The target is an immunoglobulin I-set domain-containing protein from Rotaria magnacalcarata.

Target sequence: MASDEDRIPKFVNIDEQYGSNRADSILFGFEQELKSVTVREGDSARLEAKIRLLSTSSNIQIDRSLLHVEWRLNDTHITSDHNPRYRFNSISEENLYWMDIRLCEQQDEGVYTIYISYDHDRFHDESSAYLFVDSELKKN

Starting nanobody binder, numbered sequentially like the target: QVQLVETGGGLVQPGGSLRLSCTASGFDSDIDYMTWYRQAPGKQRELVAVISADGSRTNYTDSVRGRFTISRDNTKNMVYLQMNSLKPEDTAVYYCNVISKNSWGQGTQVTVSS

Structure prediction before any mutation:
């Protein structure tokens, strides 16, 4: 669930408004957000993000086992068990995460979200994209 | 950092119309897909409408299809939601959003009541 109430009105004040995903020593968020795409029925679609997770302090080391990544469609958690046409991939050392939707169908159209959290949800962020799936019924 | 300002909300009787406007600004001012969401008291925020970057594609949640129209003017970085045949169940705070960003404005209240 992408919840604006958890991230914007309830958790922002003057001193922390512009740095809520930044501790003094951790930068967390997206270097590359998801991008919306339009594909035709039967084509494959790819939704890709690159995260930012780094320490600005020599006293703090990044522990990647504390990083959690979750994908959602219309605010519902999705996995490859959910639909055999989904594939979820990553190159962790490059902070690169993507999903592929193979052989897209009309019902695949919707809002896809990648939710990221670090250190037991102490830092979290999300990015969303819309997938349009054009019907093959349209004349060329 | 994208800044979003929604305007145009208000109190209207059932069957009435309102036009919401959204101004998007940011340091890159890139054209992107835009959405309207709404949130009624005690409910989760829901997608209402989406428009592609060039405006050629739109979609709507079923409950507003045929009554609402999303549009955009990319020369002004403006997105609009024309709301016709309003019903009490359309009462909510309406938010626009650049779908790829995790940044939201204050929203604009729409109230439909007799």
């Amino acid at each position: 669930m992408a919840s604006d109430e958890d991230r914007i009105p309830k958790f922002v004040n003057i001193d922390e408004q512009y740095g809520s995903n930044r501790a003094d020593s951790i930068l967390f968020g997206f270097e590359q957000e998801l991008k919306s795409v339009t594909v035709r029925e039967g084509d494959s679609a790819r939704l890709e993000a690159k995260i930012r997770l780094l320490s600005t302090s020599s006293n703090i080391q990044i522990d990647r086992s504390l990083l959690h990544v979750e994908w959602r469609l219309n605010d519902t958690h999705i996995t490859s068990d959910h639909n055999p046409r989904y594939r979820f991939n990553s190159i962790s050392e490059e902070n690169l995460y993507w999903m592929d939707i193979r052989l897209c169908e009309q019902q695949d159209e919707g809002v896809y979200t990648i939710y990221i959290s670090y250190d037991h949800d102490r830092f979290h962020d999300e990015s969303s994209a819309y997938l349009f799936v054009d019907s093959e019924l349209k004349k060329n | 950092q994208v800044q979003l300002v929604e305007t145009g909300g208000g109190l209207v009787q059932p069957g009435g119309s309102l036009r919401l406007s959204c101004t998007a600004s940011g340091f890159d001012s890139d054209i992107d897909y835009m959405t309207w969401y709404r949130q009624a008291p005690g409910k989760q925020r829901e997608l209402v409408a989406v428009i592609s970057a060039d405006g050629s594609r739109t979609n709507y949640t079923d409950s507003v299809r045929g009554r609402f129209t999303i549009s955009r003017d990319n020369t002004k970085n403006m997105v609009y939601l024309q709301m016709n045949s309003l019903k009490p169940e359309d009462t909510a705070v309406y938010y626009c959003n650049v779908i790829s960003k995790n940044s939201w404005g204050q929203g604009t209240q729409v109230t439909v009541s007799s």

Every effect reported here is computed from a predicted structure, and nothing is measured.

## Mutant 1

Problem: Should I expect Y33->N, R57->I and K101->S to boost binding over the starting binder, our first template?

Solution: No, expect a steep decline. In the template, Y33 packs against target S36 and F132 and hydrogen-bonds to T38, while R57 and K101 form salt bridges with target D134 and E33. The mutant cannot be placed reliably, perhaps because both positive charges disappear together.

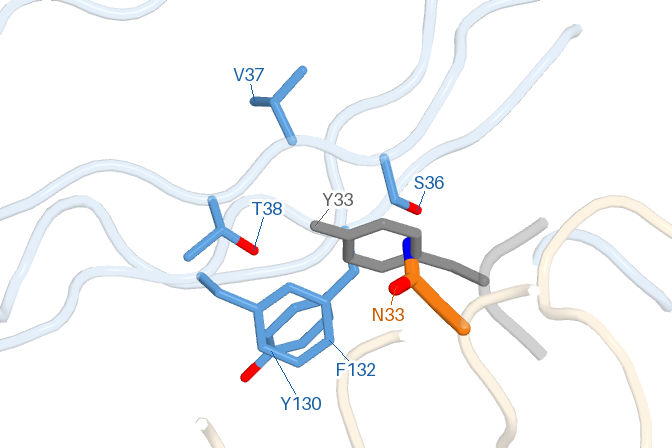
Y33->N near target S36, T38 and F132, with the old side chain gray, the new orange and target residues blue. These views use one predicted model apiece and draw its polar contacts as dashes; the description keeps to bonds found in a majority of the models.

## Mutant 2

Problem: What happens to affinity when D28->T, S52->N, R57->K and I99->L are introduced?

Solution: Predicted affinity rises, making this the template. The pose shifts, and in CDR2, N52 rests on target F132, which serine only grazed. K57 preserves the bridge to target D134, and CDR3's L99 still covers target V111, S128, A129 and Y130. T28 makes no lasting contact. Closer packing may help, but no substitution is isolated.

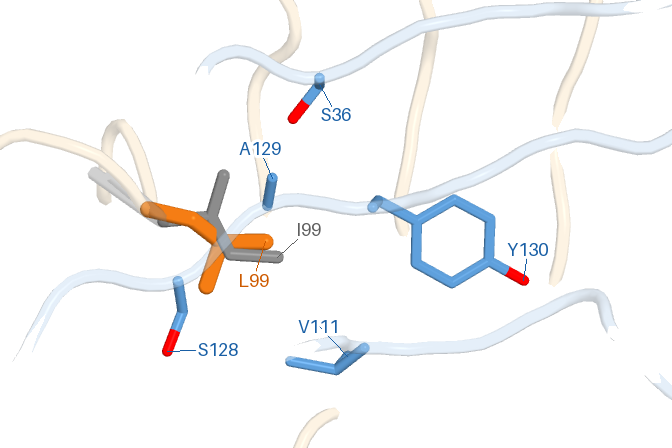
I99->L beside target V111, S128, A129 and Y130.

## Mutant 3

Problem: Any binding penalty from V50->K, I51->Y and N52->R?

Solution: Yes, a large predicted penalty, with no dependable pose. In the template, V50 sits on target Y130 and F132, N52 packs against F132, and I51 merely brushes it. Long, charged side chains may crowd this aromatic patch.

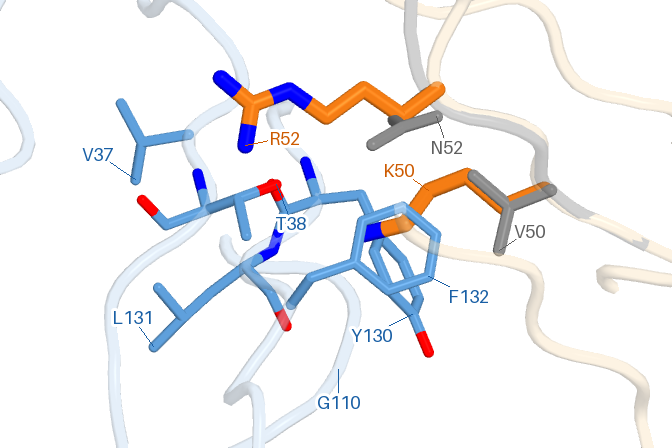
V50->K and N52->R laid onto the template's pose near target Y130 and F132.

## Mutant 4

Problem: Could I31->D weaken the interaction?

Solution: Unlikely; predicted binding stays similar, and the template is unchanged. CDR1's I31 has no steady partner, whereas D31 forms a salt bridge with target K35 in a shifted pose. An exposed bridge may barely repay the cost of shedding water.

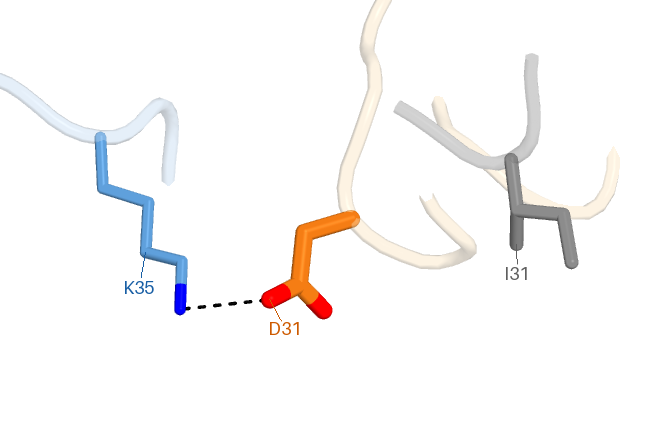
I31->D beside target K35, with the old binder laid onto the new pose.

## Mutant 5

Problem: Should I expect S29->F, I31->D and A53->D to boost binding?

Solution: Yes, a boost is predicted, and all three enter the template. Positions 29 and 53 lack steady target contacts before and after, and D31 only skims target K35. The pose shifts, however, and binder L99 gains a backbone hydrogen bond with target S128. Since I31->D alone is neutral, the other substitutions probably contribute indirectly.

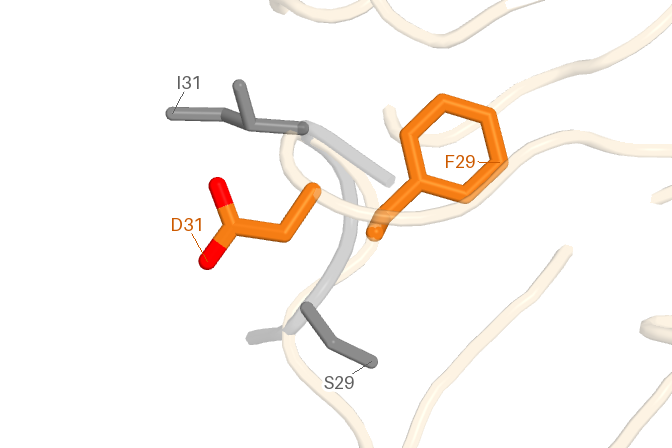
I31->D and S29->F, with no target residue close enough to draw.

## Mutant 6

Problem: What happens to affinity with Y33->Q, N52->E, L99->M and S100->N?

Solution: Predicted affinity falls sharply, and the pose becomes uncertain. The template's L99 and S100 both hydrogen-bond, backbone to backbone, with target S128, while Y33 and N52 pack on target F132. Disturbing both regions may be too much, though the blame cannot be divided.

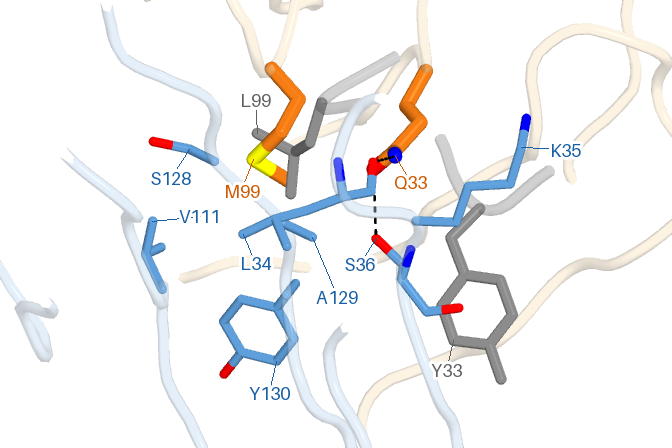
L99->M and Y33->Q near target S36, V111, S128 and Y130.

## Mutant 7

Problem: Any binding penalty from V50->T, I51->L, N59->A and S100->V?

Solution: Yes, a heavy one is predicted, and no convincing pose emerges. Alanine cannot reproduce N59's hydrogen bonds to target E109 and Y130, and threonine brings a hydroxyl to V50's nonpolar contact. Either could matter, as could altering S100 beside the target's strand.

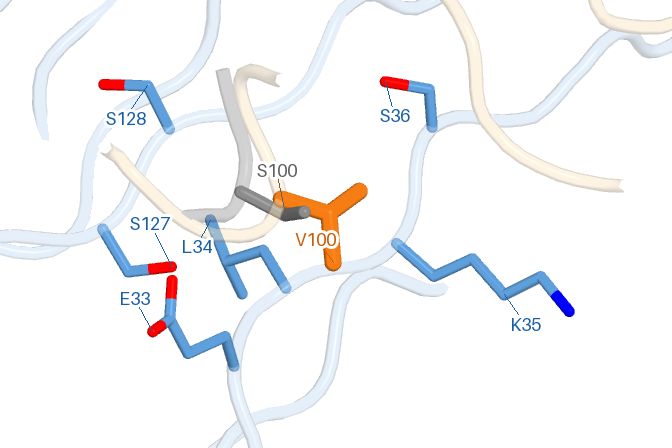
S100->V near target S127 and S128.

## Mutant 8

Problem: Could V50->R, N52->H, N59->L and L99->Y weaken the interaction?

Solution: Yes, the prediction is far weaker, without a trustworthy pose. Three binder residues packed around target Y130 and F132 grow larger, and position 59 loses its hydrogen-bonding amide. Crowding and lost polar contacts are both plausible causes.

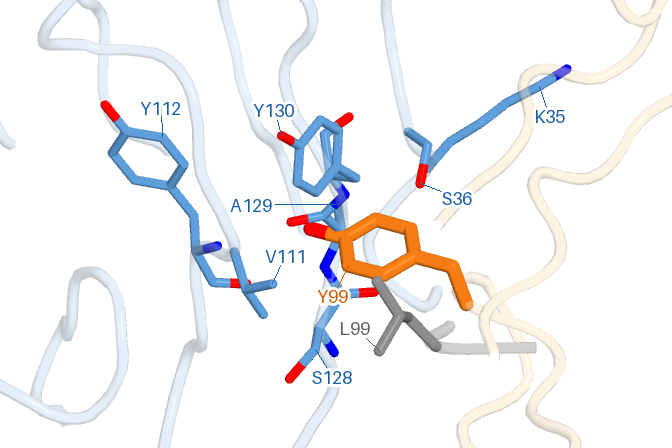
L99->Y laid onto the template's pose near target V111, S128 and Y130.

## Mutant 9

Problem: Should I expect Y33->V to boost binding?

Solution: No, expect essentially no change; the template keeps tyrosine. Y33 packs on target S36, V37 and F132 and hydrogen-bonds to T38, whereas valine reaches only S36. The binder's framework L47 also leaves target Y130, but K57 gains contact with target T38, possibly compensating. Y33 appears less essential than its contacts suggest.

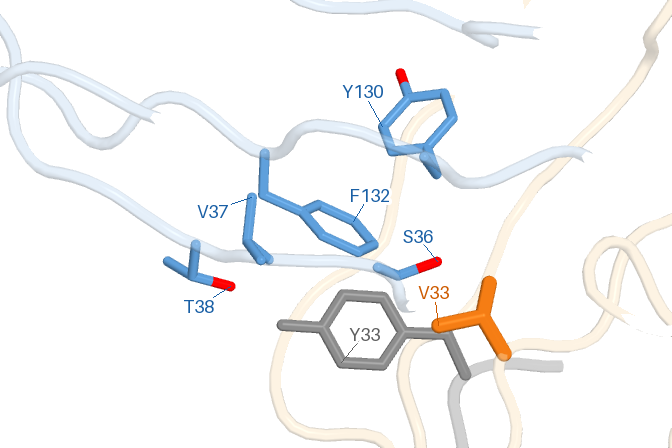
Y33->V beside target S36, V37, T38 and F132.

## Mutant 10

Problem: What happens to affinity with N52->V, N59->Q, L99->R and S100->N?

Solution: Predicted affinity drops steeply, with no reliable placement. Arginine brings charge to where L99 covers target V111 and Y130, probably a poor match. Glutamine may also overshoot N59's partners, target E109 and Y130, but neither effect is isolated.

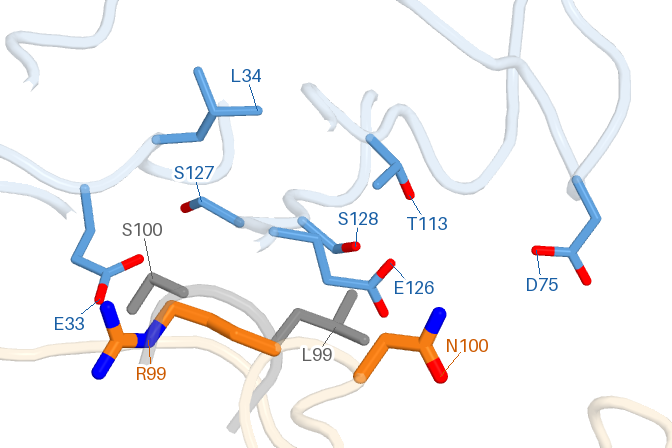
L99->R and S100->N near target E126, S127 and S128.

## Mutant 11

Problem: Any binding penalty from D32->E?

Solution: None; it is a predicted bonus, and E32 joins the template. This CDR1 position keeps its negative charge and has no steady target partner in either form, so the contacts do not explain the gain.

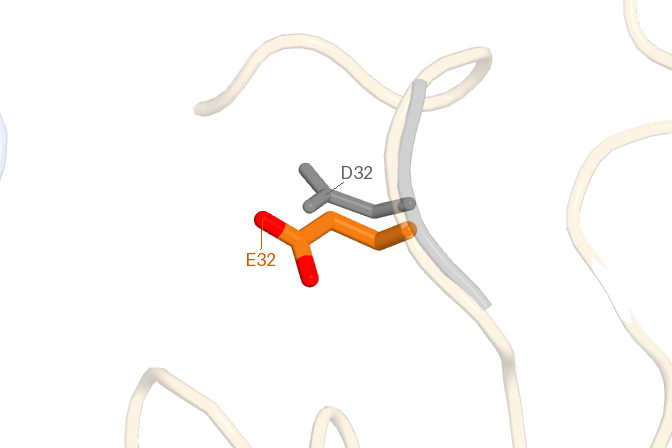
D32->E, with no target residue near enough to draw.

## Mutant 12

Problem: Could G26->H, Y33->F, V50->I and K57->H weaken the interaction?

Solution: Yes, it is predicted to weaken. Position 26 stays off the interface and I50 retains valine's contacts. F33 loses the hydrogen bonds to target T38, though Y33->V does so without evident cost. H57 trades the salt bridge with target D134 for a hydrogen bond. Binder L99, S100 and K101 also lose bonds to target S128, S127 and E33, respectively, so a looser CDR3 may contribute.

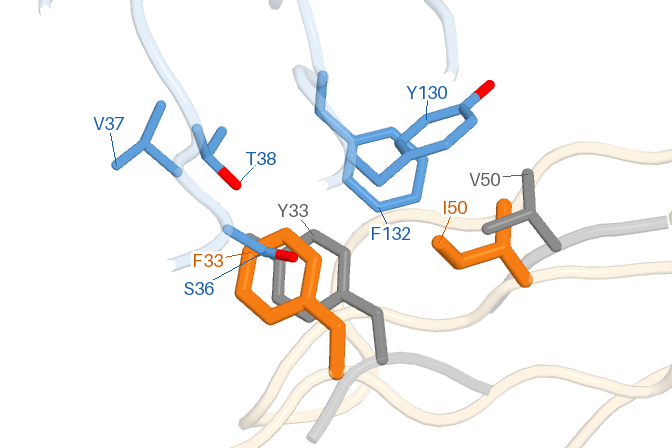
Y33->F and V50->I near target T38, Y130 and F132.

## Mutant 13

Problem: Should I expect L99->N to boost binding?

Solution: No, expect a large decline. Leucine covers target V111, S128, A129 and Y130; in a shifted pose, asparagine instead touches target K35 and hydrogen-bonds to S36. Binder S100 loses its backbone bonds to target S127 and S128. A nonpolar side chain at 99 seems to hold CDR3 against this strand.

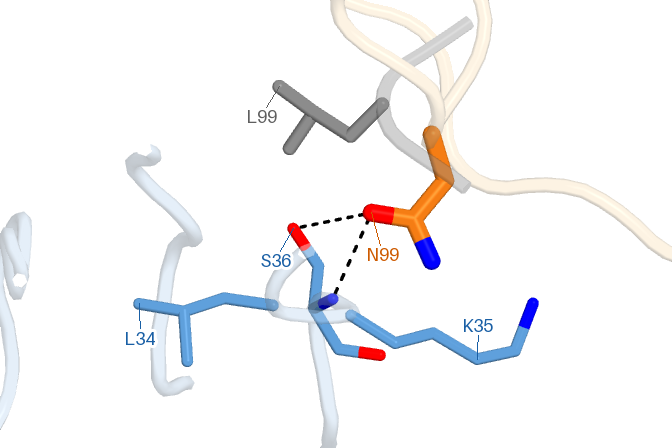
L99->N near target L34, K35 and S36, with the old binder laid onto the new pose.

## Mutant 14

Problem: What happens to affinity with Y33->I, V50->W, K57->W and N59->V?

Solution: Predicted affinity plunges, leaving no credible pose. The new side chains cannot supply K57's bridge to target D134 or N59's bonds to target E109 and Y130. Two tryptophans may also overfill the space around target F132.

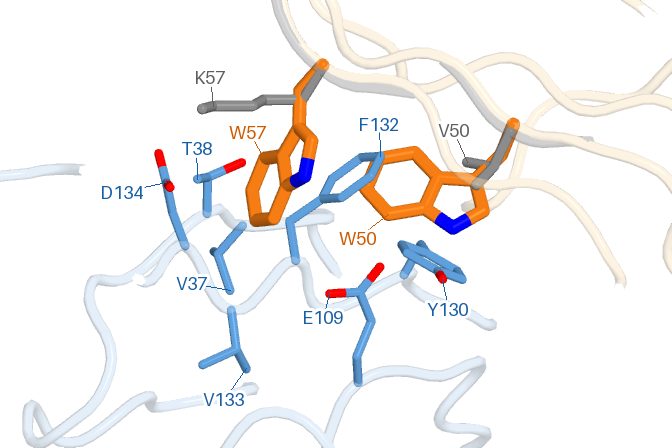
K57->W and V50->W laid onto the template's pose near target Y130, F132 and D134.

## Mutant 15

Problem: Any binding penalty from K101->M?

Solution: Yes, a penalty is predicted. K101 in CDR3 forms a salt bridge with target E33, while uncharged methionine only grazes target R7 and E33. Binder L99 and S100 also lose backbone bonds to target S128 and S127, respectively, suggesting that the bridge steadies the loop.

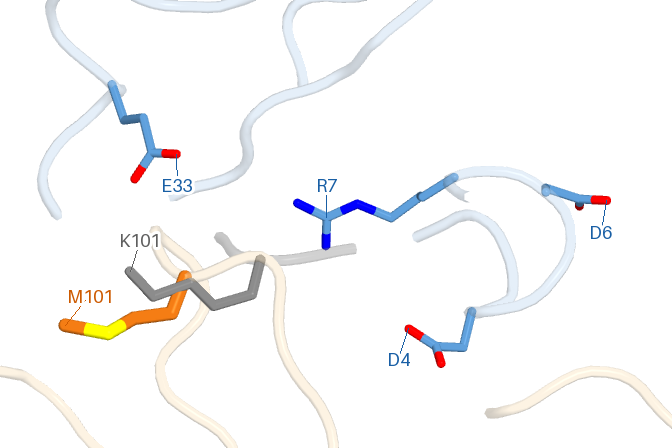
K101->M near target R7 and E33.

## Mutant 16

Problem: Could N52->W weaken the interaction?

Solution: Yes, predicted binding is far weaker, and the pose is unresolved. N52 packs against target F132, where tryptophan's double ring probably lacks room. Size may also matter in the earlier mutants at this position, though each carries other substitutions.

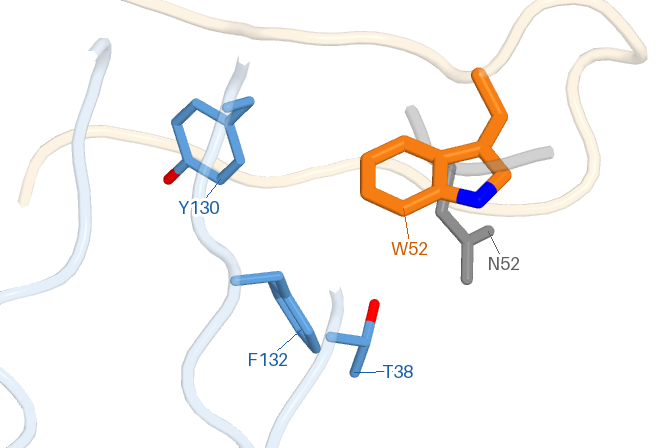
N52->W near target T38, Y130 and F132.

## What the target wants

The best design is mutant 11, which has a confidently modelled interface and is predicted to bind far better than the start. It carries D28->T, S29->F, I31->D, D32->E, S52->N, A53->D, R57->K and I99->L.

Final sequence: QVQLVETGGGLVQPGGSLRLSCTASGFTFDDEYMTWYRQAPGKQRELVAVINDDGSKTNYTDSVRGRFTISRDNTKNMVYLQMNSLKPEDTAVYYCNVLSKNSWGQGTQVTVSS

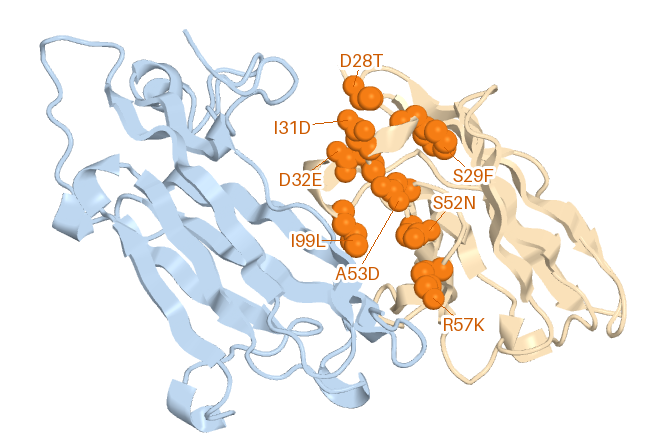
The final complex, with the target pale blue, the binder pale orange and side chains that differ from the start as orange spheres.

The predictions favor a binder that covers the target's strand from S127 to D134. Binder position 99 suits leucine or isoleucine against target V111 and Y130, with the backbone of 99 and 100 bonded to target S128. Position 101 favors a positive charge facing target E33, and position 52 a compact residue such as asparagine against target F132.

Less certainly, since these positions change only in combination, the predictions favor valine at binder position 50 on target Y130 and F132, lysine or arginine at 57 for target D134, and asparagine at 59 for target E109 and Y130. Binder position 33 accepts tyrosine or valine, and a bridge to target K35 adds little by itself.

The clearest things to avoid in the binder are a polar residue like asparagine at 99, tryptophan's bulk at 52 and loss of the charge at 101.